# Mutational study of a minibinder against a possible transcriptional regulator

The binder covers a largely helical surface of its target, a possible transcriptional regulator from the Terrabacteria group. This surface joins the target's N-terminal region to a helix from further along the chain, and it presents both nonpolar and charged side chains. The binder is a 65-residue minibinder with three helices. All structures and binding outcomes described here are computed, and none has been measured.

Target sequence: MTGLSNYFRTRAALVTGTVDAIVEREMSEVGVLAPTSAEDLVDALCGLIDYTNVANRTVTAARLVLFLEASHDPALREALARGRAAMEASAVSAFHRLGARDPQTAATAVMACAEGLILHRIARHDTADPRPTFELVVRAAVS

Starting binder sequence: SLIDLFLIIGASVLKVMLLPPGMSREEKEEILEELVYETGEDMGVEITDEDMDDALDVLREIMFN

Computed backbone of the complex, before any changes:
């Protein structure tokens, strides 16, 4: 019985498989990779924060651990880069569709913002509503 | 779903791998079991005995082999 143990036979396979699962779940939680409005995008981003904060503390902690380990582990950096590239491409496409002046920078800003909000919830137990923060960033990007 | 199980087991094993090296195998396995059940509960996923055996097998293969 061994489906999962076949996938996780090495540290590298464990890291890669876990990163891929995190990315797939986060992409699913965003729900809209083709938002029809800035409000739709903000809704999806808030949903991602709610998902990571409420239901999945161990998963969120693992995400932080993997991020920190990437500074020391080239194979982990490559795996994270692959997952980040998929998420970033989706964000760039969303901002392009919404008429952002610089979709790449907008995507970078919003991903950094989400990462910071998740970190604050884990490290500071900060439960502040994420919507005003995302509205600020998204509005700036599409104005 | 299978993606959920991958995530639960992978995240739990990764956390155990970062525990102090002086901690015994038995202590690490006990912590893994706790993390897997807790994470499953948090995600609304029922963890079966077979799932737990899979998690322990992963930990043993990576850390104690």
């Amino acid at each position: 019985m061994t489906g999962l143990s076949n996938y996780f036979r090495t540290r590298a396979a464990l890291v890669t498989g876990t990163v891929d699962a995190i990315v797939e779940r986060e992409m699913s939680e965003v729900g809209v990779l083709a938002p029809t409005s800035a409000e739709d995008l903000v809704d999806a981003l808030c949903g991602l924060i709610d998902y990571t904060n409420v239901a999945n503390r161990t998963v969120t902690a693992a995400r932080l651990v993997l991020f920190l380990e990437a500074s020391h582990d080239p194979a982990l950096r490559e795996a994270l880069a692959r997952g980040r590239a998929a998420m970033e491409a989706s964000a760039v496409s969303a901002f392009h569709r919404l008429g952002a002046r610089d979709p790449q920078t907008a995507a970078t800003a919003v991903m950094a913002c989400a990462e910071g909000l998740i970190l604050h919830r884990i490290a500071r137990h900060d439960t502040a509503d994420p919507r005003p923060t995302f509205e600020l960033v998204v509005r700036a990007a599409v104005s | 779903s299978l993606i959920d199980l991958f995530l639960i087991i992978g995240a739990s094993v990764l956390k155990v791998m970062l525990l102090p090296p002086g901690m015994s195998r038995e202590e690490k396995e006990e912590i893994l079991e706790e993390l897997v059940y807790e994470t499953g509960e948090d995600m609304g996923v029922e963890i079966t005995d077979e799932d737990m055996d899979d998690a322990l097998d992963v930990l043993r293969e990576i850390m104690f082999n």

Design 1. Mutation L18I moves the branch point of a leucine in binder helix 1 that rests on target V65. Given this change, the variant is expected to equal the starting design in binding. I18 keeps the V65 contact, and binder D54 gains contacts with target T2 and L4. Either isomer seems able to cover V65, and the starting design remains the best design so far.

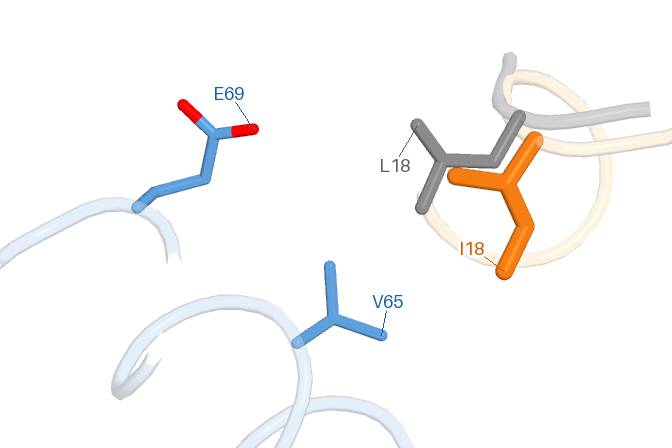
Mutation L18I, with the old side chain in gray, the new one in orange, and target V65 and E69 in blue. Each close-up shows one of several predicted models, with close polar atoms joined by dashes; the text counts only contacts that most of the models share.

Design 2. Mutation I3D puts a short acid near the start of helix 1, where isoleucine lies against target E24. Predicted affinity is flat. D3 has no stable partner, while binder F6 picks up target G17 and A21. The isoleucine contact therefore probably contributes little. The mutation is not kept.

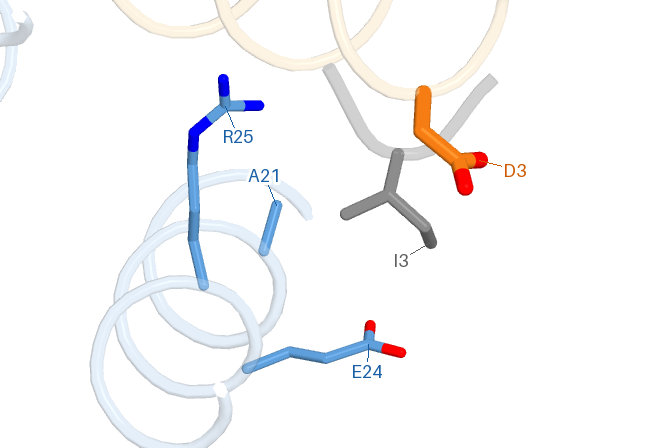
Mutation I3D with target A21, E24 and R25.

Design 3. Mutation L18P replaces the helix 1 leucine on target V65 with proline. With it, the binder is predicted to bind less tightly, and no reliable binding geometry emerges. Proline lacks the backbone amide hydrogen that helices use for hydrogen bonding, so it may distort this end of helix 1. Leucine stays.

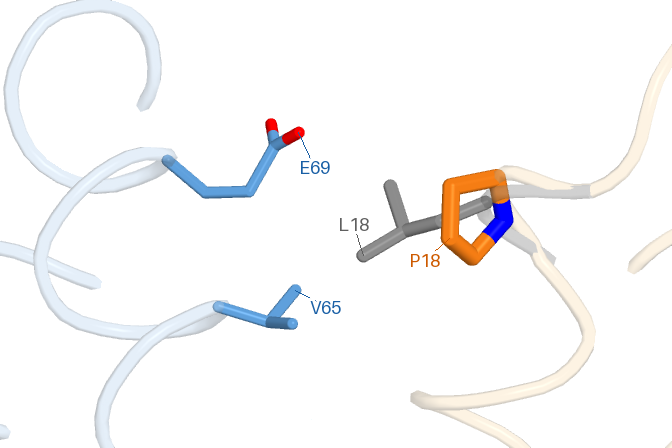
Mutation L18P with target V65 and E69.

Design 4. Mutation D57T removes a charge from helix 3, where aspartate only grazes target M1 and S5. The variant's modelled binding parallels that of the best design so far. T57 settles against S5, while the salt bridge from binder E61 to target R9 is lost. These changes may offset each other, or both may be minor. The mutation is set aside.

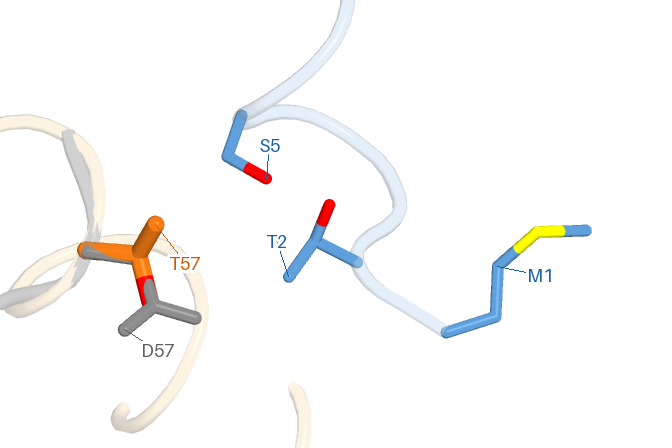
Mutation D57T with target M1, T2 and S5.

Design 5. Mutation L14E introduces an acid at the helix 1 leucine that sits among target L14, T18 and L66. After this change, the binder is expected to bind more loosely, and it cannot be placed on the target with confidence. A likely reason is the cost of stripping water from a carboxylate in a mostly nonpolar site. Leucine is retained.

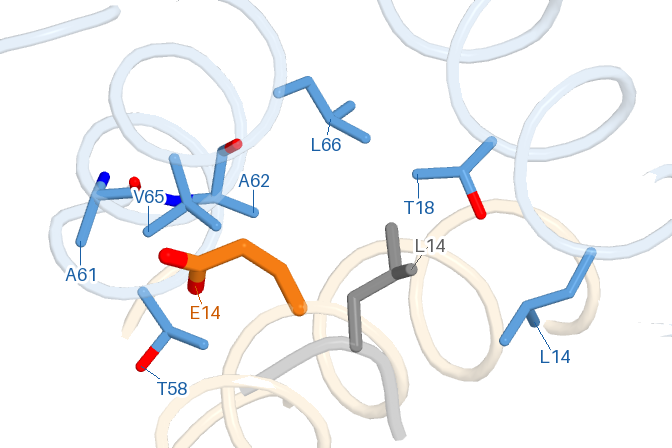
Mutation L14E, laid onto the earlier design's pose, with target residues including L14, T18, A62 and L66.

Design 6. Mutation I62M places a flexible, unbranched side chain in helix 3, where isoleucine touches target T10 and L14. The model reports unaltered binding. M62 keeps these partners and adds target R9, and binder D54 meets target L4. Meanwhile, binder M17 leaves target R11, and binder E61 loses its salt bridge to R9. The contacts seem to be redistributed without net benefit, and the mutation is not adopted.

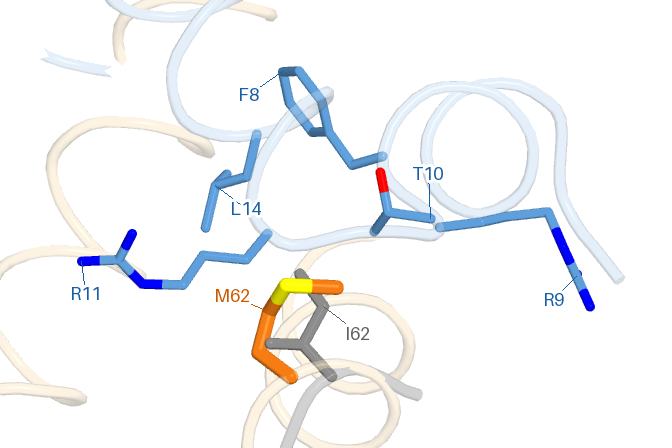
Mutation I62M with target F8, R9, T10, R11 and L14.

Design 7. Mutations I3S and E61D shorten both the helix 1 residue on target E24 and the helix 3 residue that forms a salt bridge with target R9. Given this pair, the variant is expected to match the best design so far. S3 only brushes E24, D61 has no persistent contact, and binder L18 gains target E69. Neither original contact seems essential, although the two effects are not separated here. Neither mutation is carried forward.

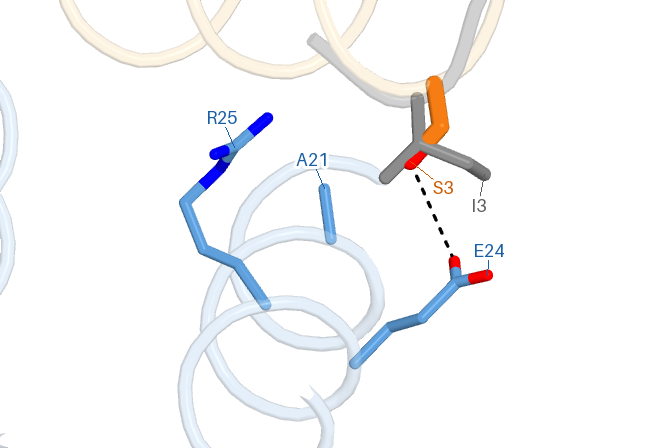
Mutation I3S with target A21, E24 and R25.

Design 8. Mutation I62W puts a large indole at the helix 3 position that contacts target T10 and L14. Predicted affinity goes down, and the bound arrangement is uncertain. Since methionine is tolerated here, the rigid, bulky ring is plausibly too much for the available space. Isoleucine stays.

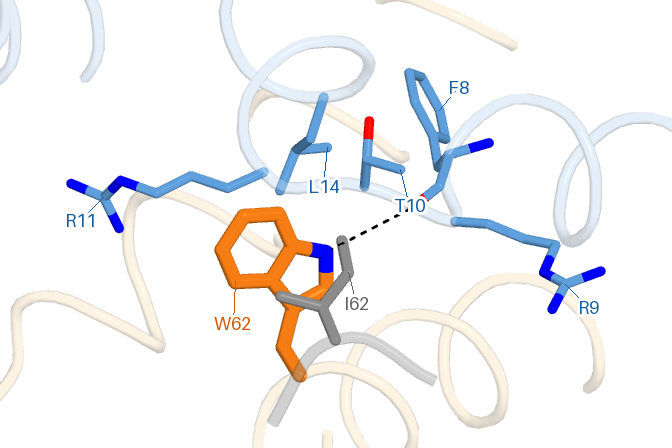
Mutation I62W with target F8, R9, T10, R11 and L14.

Design 9. Mutation E61Q swaps the helix 3 glutamate, which lies along target R9 and pairs with its charge, for a neutral amide. With it, the binder is predicted to bind about as tightly. Its placement on the target is unreliable, however, so contacts cannot explain the result. The outcome tentatively suggests that the negative charge is dispensable. The mutation is not kept.

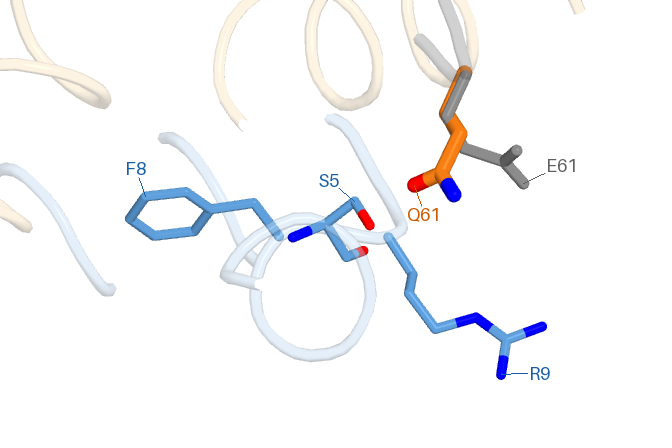
Mutation E61Q with target S5, F8 and R9.

Design 10. Mutation L7F enlarges the helix 1 leucine lodged among target A21, I22, R25 and V59. In computed binding, the variant underperforms the best design so far, and it yields no trustworthy complex. The site probably accommodates a branched aliphatic group more easily than a broad, flat ring. Leucine is retained.

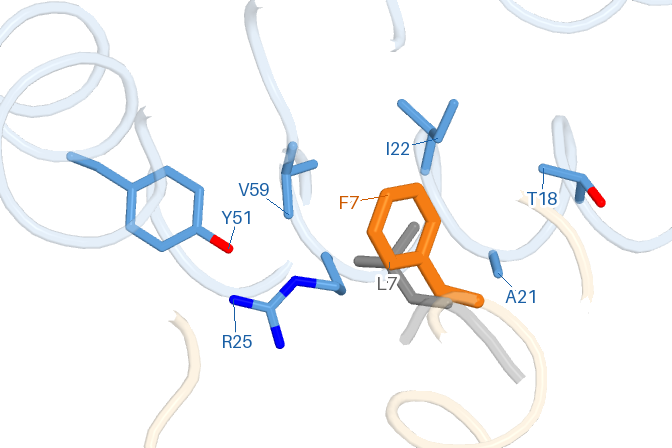
Mutation L7F with target residues including A21, I22, R25 and V59.

Design 11. Mutation I62L exchanges the helix 3 isoleucine on target T10 and L14 for its isomer. After the exchange, the binder is expected to bind as before. L62 touches target R9, T10 and L14, as methionine does, which suggests that moderate size matters more here than branching. The starting design is still the best design so far.

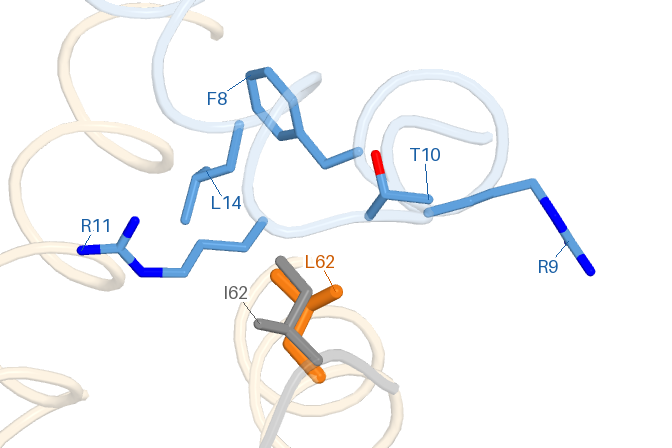
Mutation I62L with target F8, R9, T10, R11 and L14.

Design 12. Mutation E61F replaces the helix 3 salt-bridge partner of target R9 with an aromatic residue. The calculation gives essentially unchanged binding. F61 lies against target S5 and R9, and binder E50 and D54 form hydrogen bonds to the backbone of target T2. These interactions may compensate for the missing ion pair. The mutation is set aside.

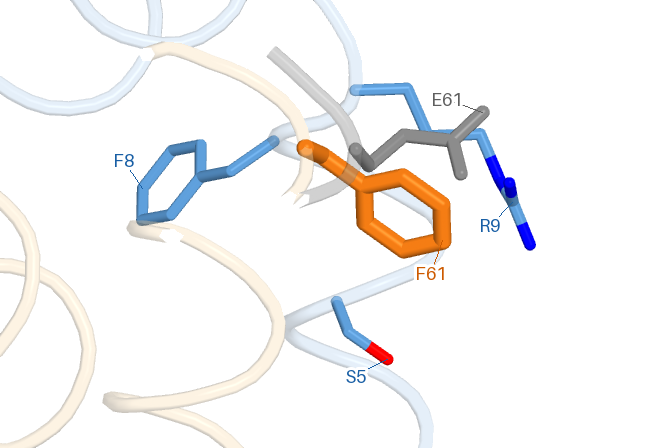
Mutation E61F with target S5, F8 and R9.

Design 13. Mutation D4Y substitutes tyrosine for the helix 1 aspartate that forms a salt bridge with target R25. Given this substitution, the variant is expected to bind on a par with the best design so far. Y4 rests on R25, and binder D54 gains target L4. Arginine can partner aromatic rings as well as acids, so one interaction may stand in for the other. Aspartate stays.

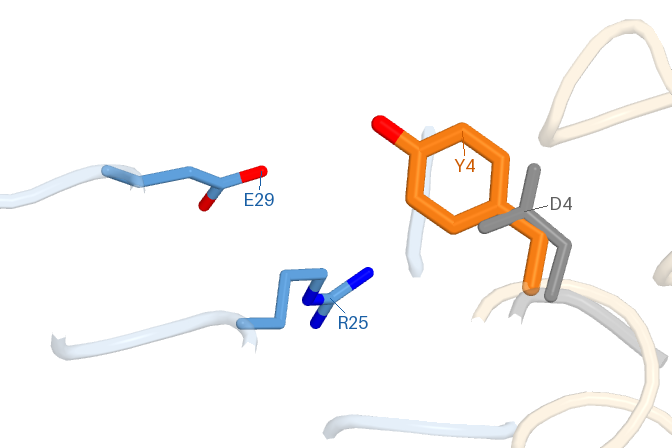
Mutation D4Y with target R25 and E29.

Design 14. Mutation L18K brings a positive charge to the helix 1 position on target V65. Predicted affinity holds level. K18 still touches V65 and forms a salt bridge with target E69, but it also approaches the positive target R11. Attraction and repulsion may roughly cancel, and the mutation is not adopted.

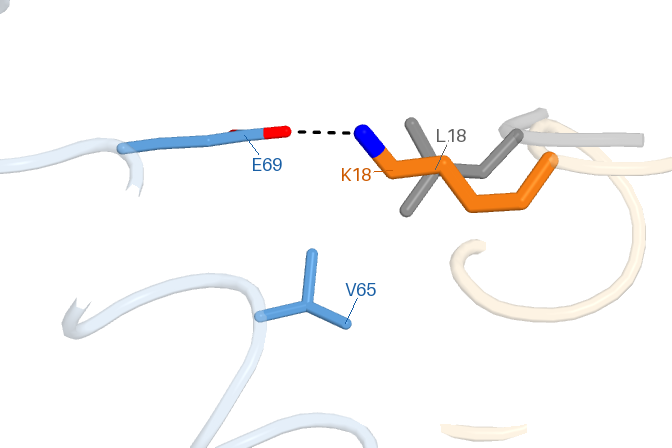
Mutation L18K with target V65 and E69.

Design 15. Mutation L14T puts a small polar residue in place of the helix 1 leucine that contacts target L14, T18 and L66. With it, the binder is modelled as binding less tightly, and no dependable pose is found. Threonine is uncharged, so this result and L14E together point to a need for nonpolar bulk. Its weaker helix preference may also contribute. Leucine is retained.

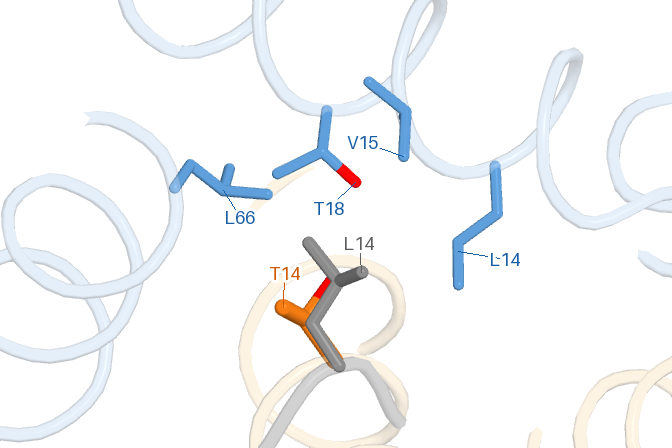
Mutation L14T with target L14, V15, T18 and L66.

Design 16. Mutation A11I enlarges a helix 1 alanine that touches target V59. In predicted binding, the variant outperforms the best design so far by a large margin. I11 keeps V59 and reaches target I22 and A62, probably filling nonpolar space that a methyl group leaves empty. Elsewhere, binder F6, L18 and D42 gain target G17, E69 and T58, respectively, while binder I3, F6 and L7 lose target E24, L4 and V59. This suggests that the interface resettles around the new side chain. The A11I variant becomes the best design so far.

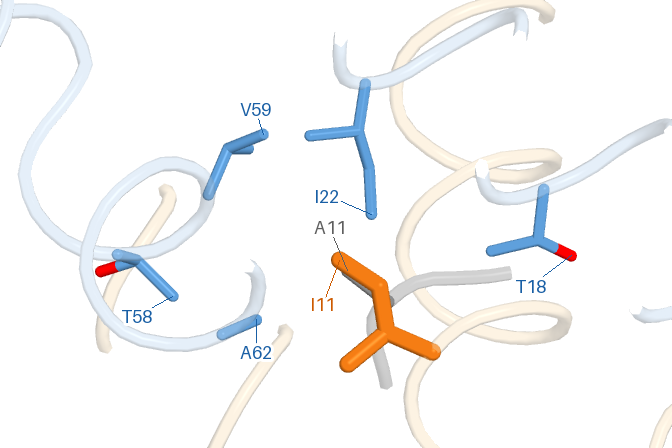
Mutation A11I with target T18, I22, T58, V59 and A62.

Design 17. Mutations G10L and L18W add bulk to helix 1 of the A11I design, in which G10 lightly touches target F8, L14 and T18, and L18 rests on target E69. After both changes, the binder is expected to bind far more loosely, and its position on the target is unresolved. Leucine may crowd a spot where glycine lets the helix approach closely, or tryptophan may fit poorly. Neither is tested alone, so the loss cannot be assigned, and both are dropped.

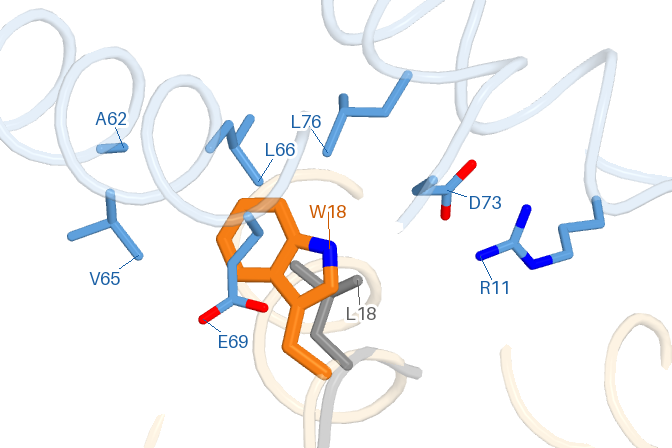
Mutation L18W, laid onto the earlier design's pose, with target residues including R11, V65, E69 and L76.

Design 18. Mutation E61R reverses the charge of a helix 3 residue that, in the A11I design, touches target R9 without a salt bridge. The model reports improved binding. R61 stays against R9, despite their like charges, and donates a hydrogen bond to the backbone of target S5. Binder I9 also gains contact with target F8. Arginine's reach to the backbone plausibly outweighs the repulsion, although the other substitutions here lack A11I and are not strictly comparable. E61R is carried forward with A11I.

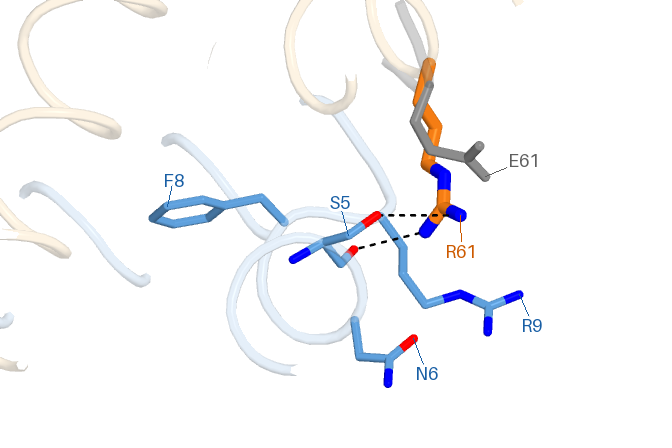
Mutation E61R with target S5, N6, F8 and R9.

Design 19. Mutations I3E and M17E place acids toward opposite ends of helix 1, where I3 now only skims target R25 and M17 lies on target R11 and L14. Given both, the variant is expected to surpass the best design so far. E3 forms a salt bridge with R25, and E17 forms one with R11 while remaining packed against it. Binder L2 and E50 gain target L4 and M1, respectively, binder L14 loses target V15, and the charge of binder R61 is no longer close to that of target R9. Pairing with the arginines is the likely source of the gain, but neither mutation can be credited alone. The shorter aspartate in design 2 makes no such bridge, perhaps for lack of reach or because its background differs. Both mutations are kept.

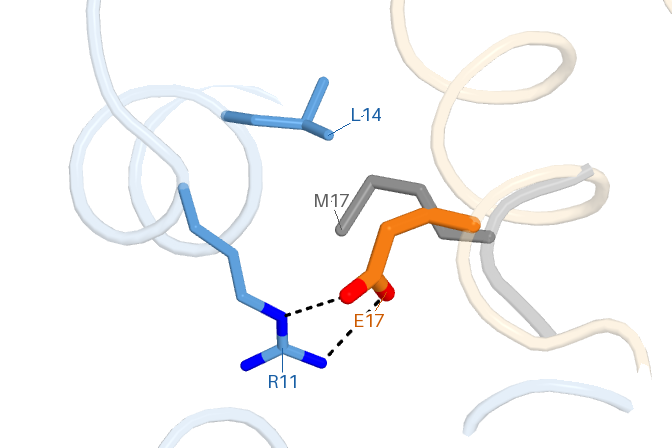
Mutation M17E with target R11 and L14.

The best design overall is design 19, which carries I3E, A11I, M17E and E61R. It is predicted to bind far better than the starting design, and its interface is modelled with confidence.

Final binder sequence: SLEDLFLIIGISVLKVELLPPGMSREEKEEILEELVYETGEDMGVEITDEDMDDALDVLRRIMFN

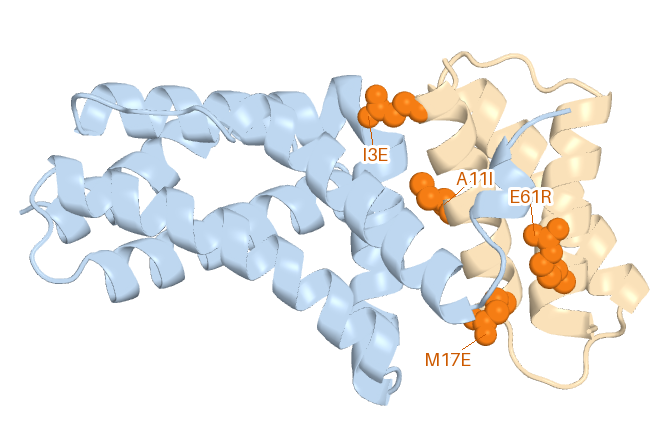
The final complex, with the target in pale blue, the binder in pale orange, and the side chains of I3E, A11I, M17E and E61R as orange spheres.

For this target, the predictions favor a closely fitted aliphatic core on binder helix 1: L7 against target A21 and I22, I11 against target I22 and A62, and L14 against target L14, T18 and L66. Isoleucine in place of alanine at position 11 gives the largest predicted gain. Binder F6, I9, V13 and V58 extend the nonpolar face in the models, although they are not varied. At binder position 62, a medium-sized nonpolar residue suffices, whether isoleucine, leucine or methionine.

Around this core, the predictions favor long charged side chains with specific partners. Glutamates at binder positions 3 and 17, tested only together, pair with target R25 and R11, and arginine at position 61 reaches the backbone of target S5. Exchanging one peripheral contact for another, as at binder positions 4 and 57, leaves predicted binding about the same. The predictions disfavor polar or charged residues at position 14, phenylalanine at 7, tryptophan at 62, proline at 18, and the combination of leucine at 10 with tryptophan at 18.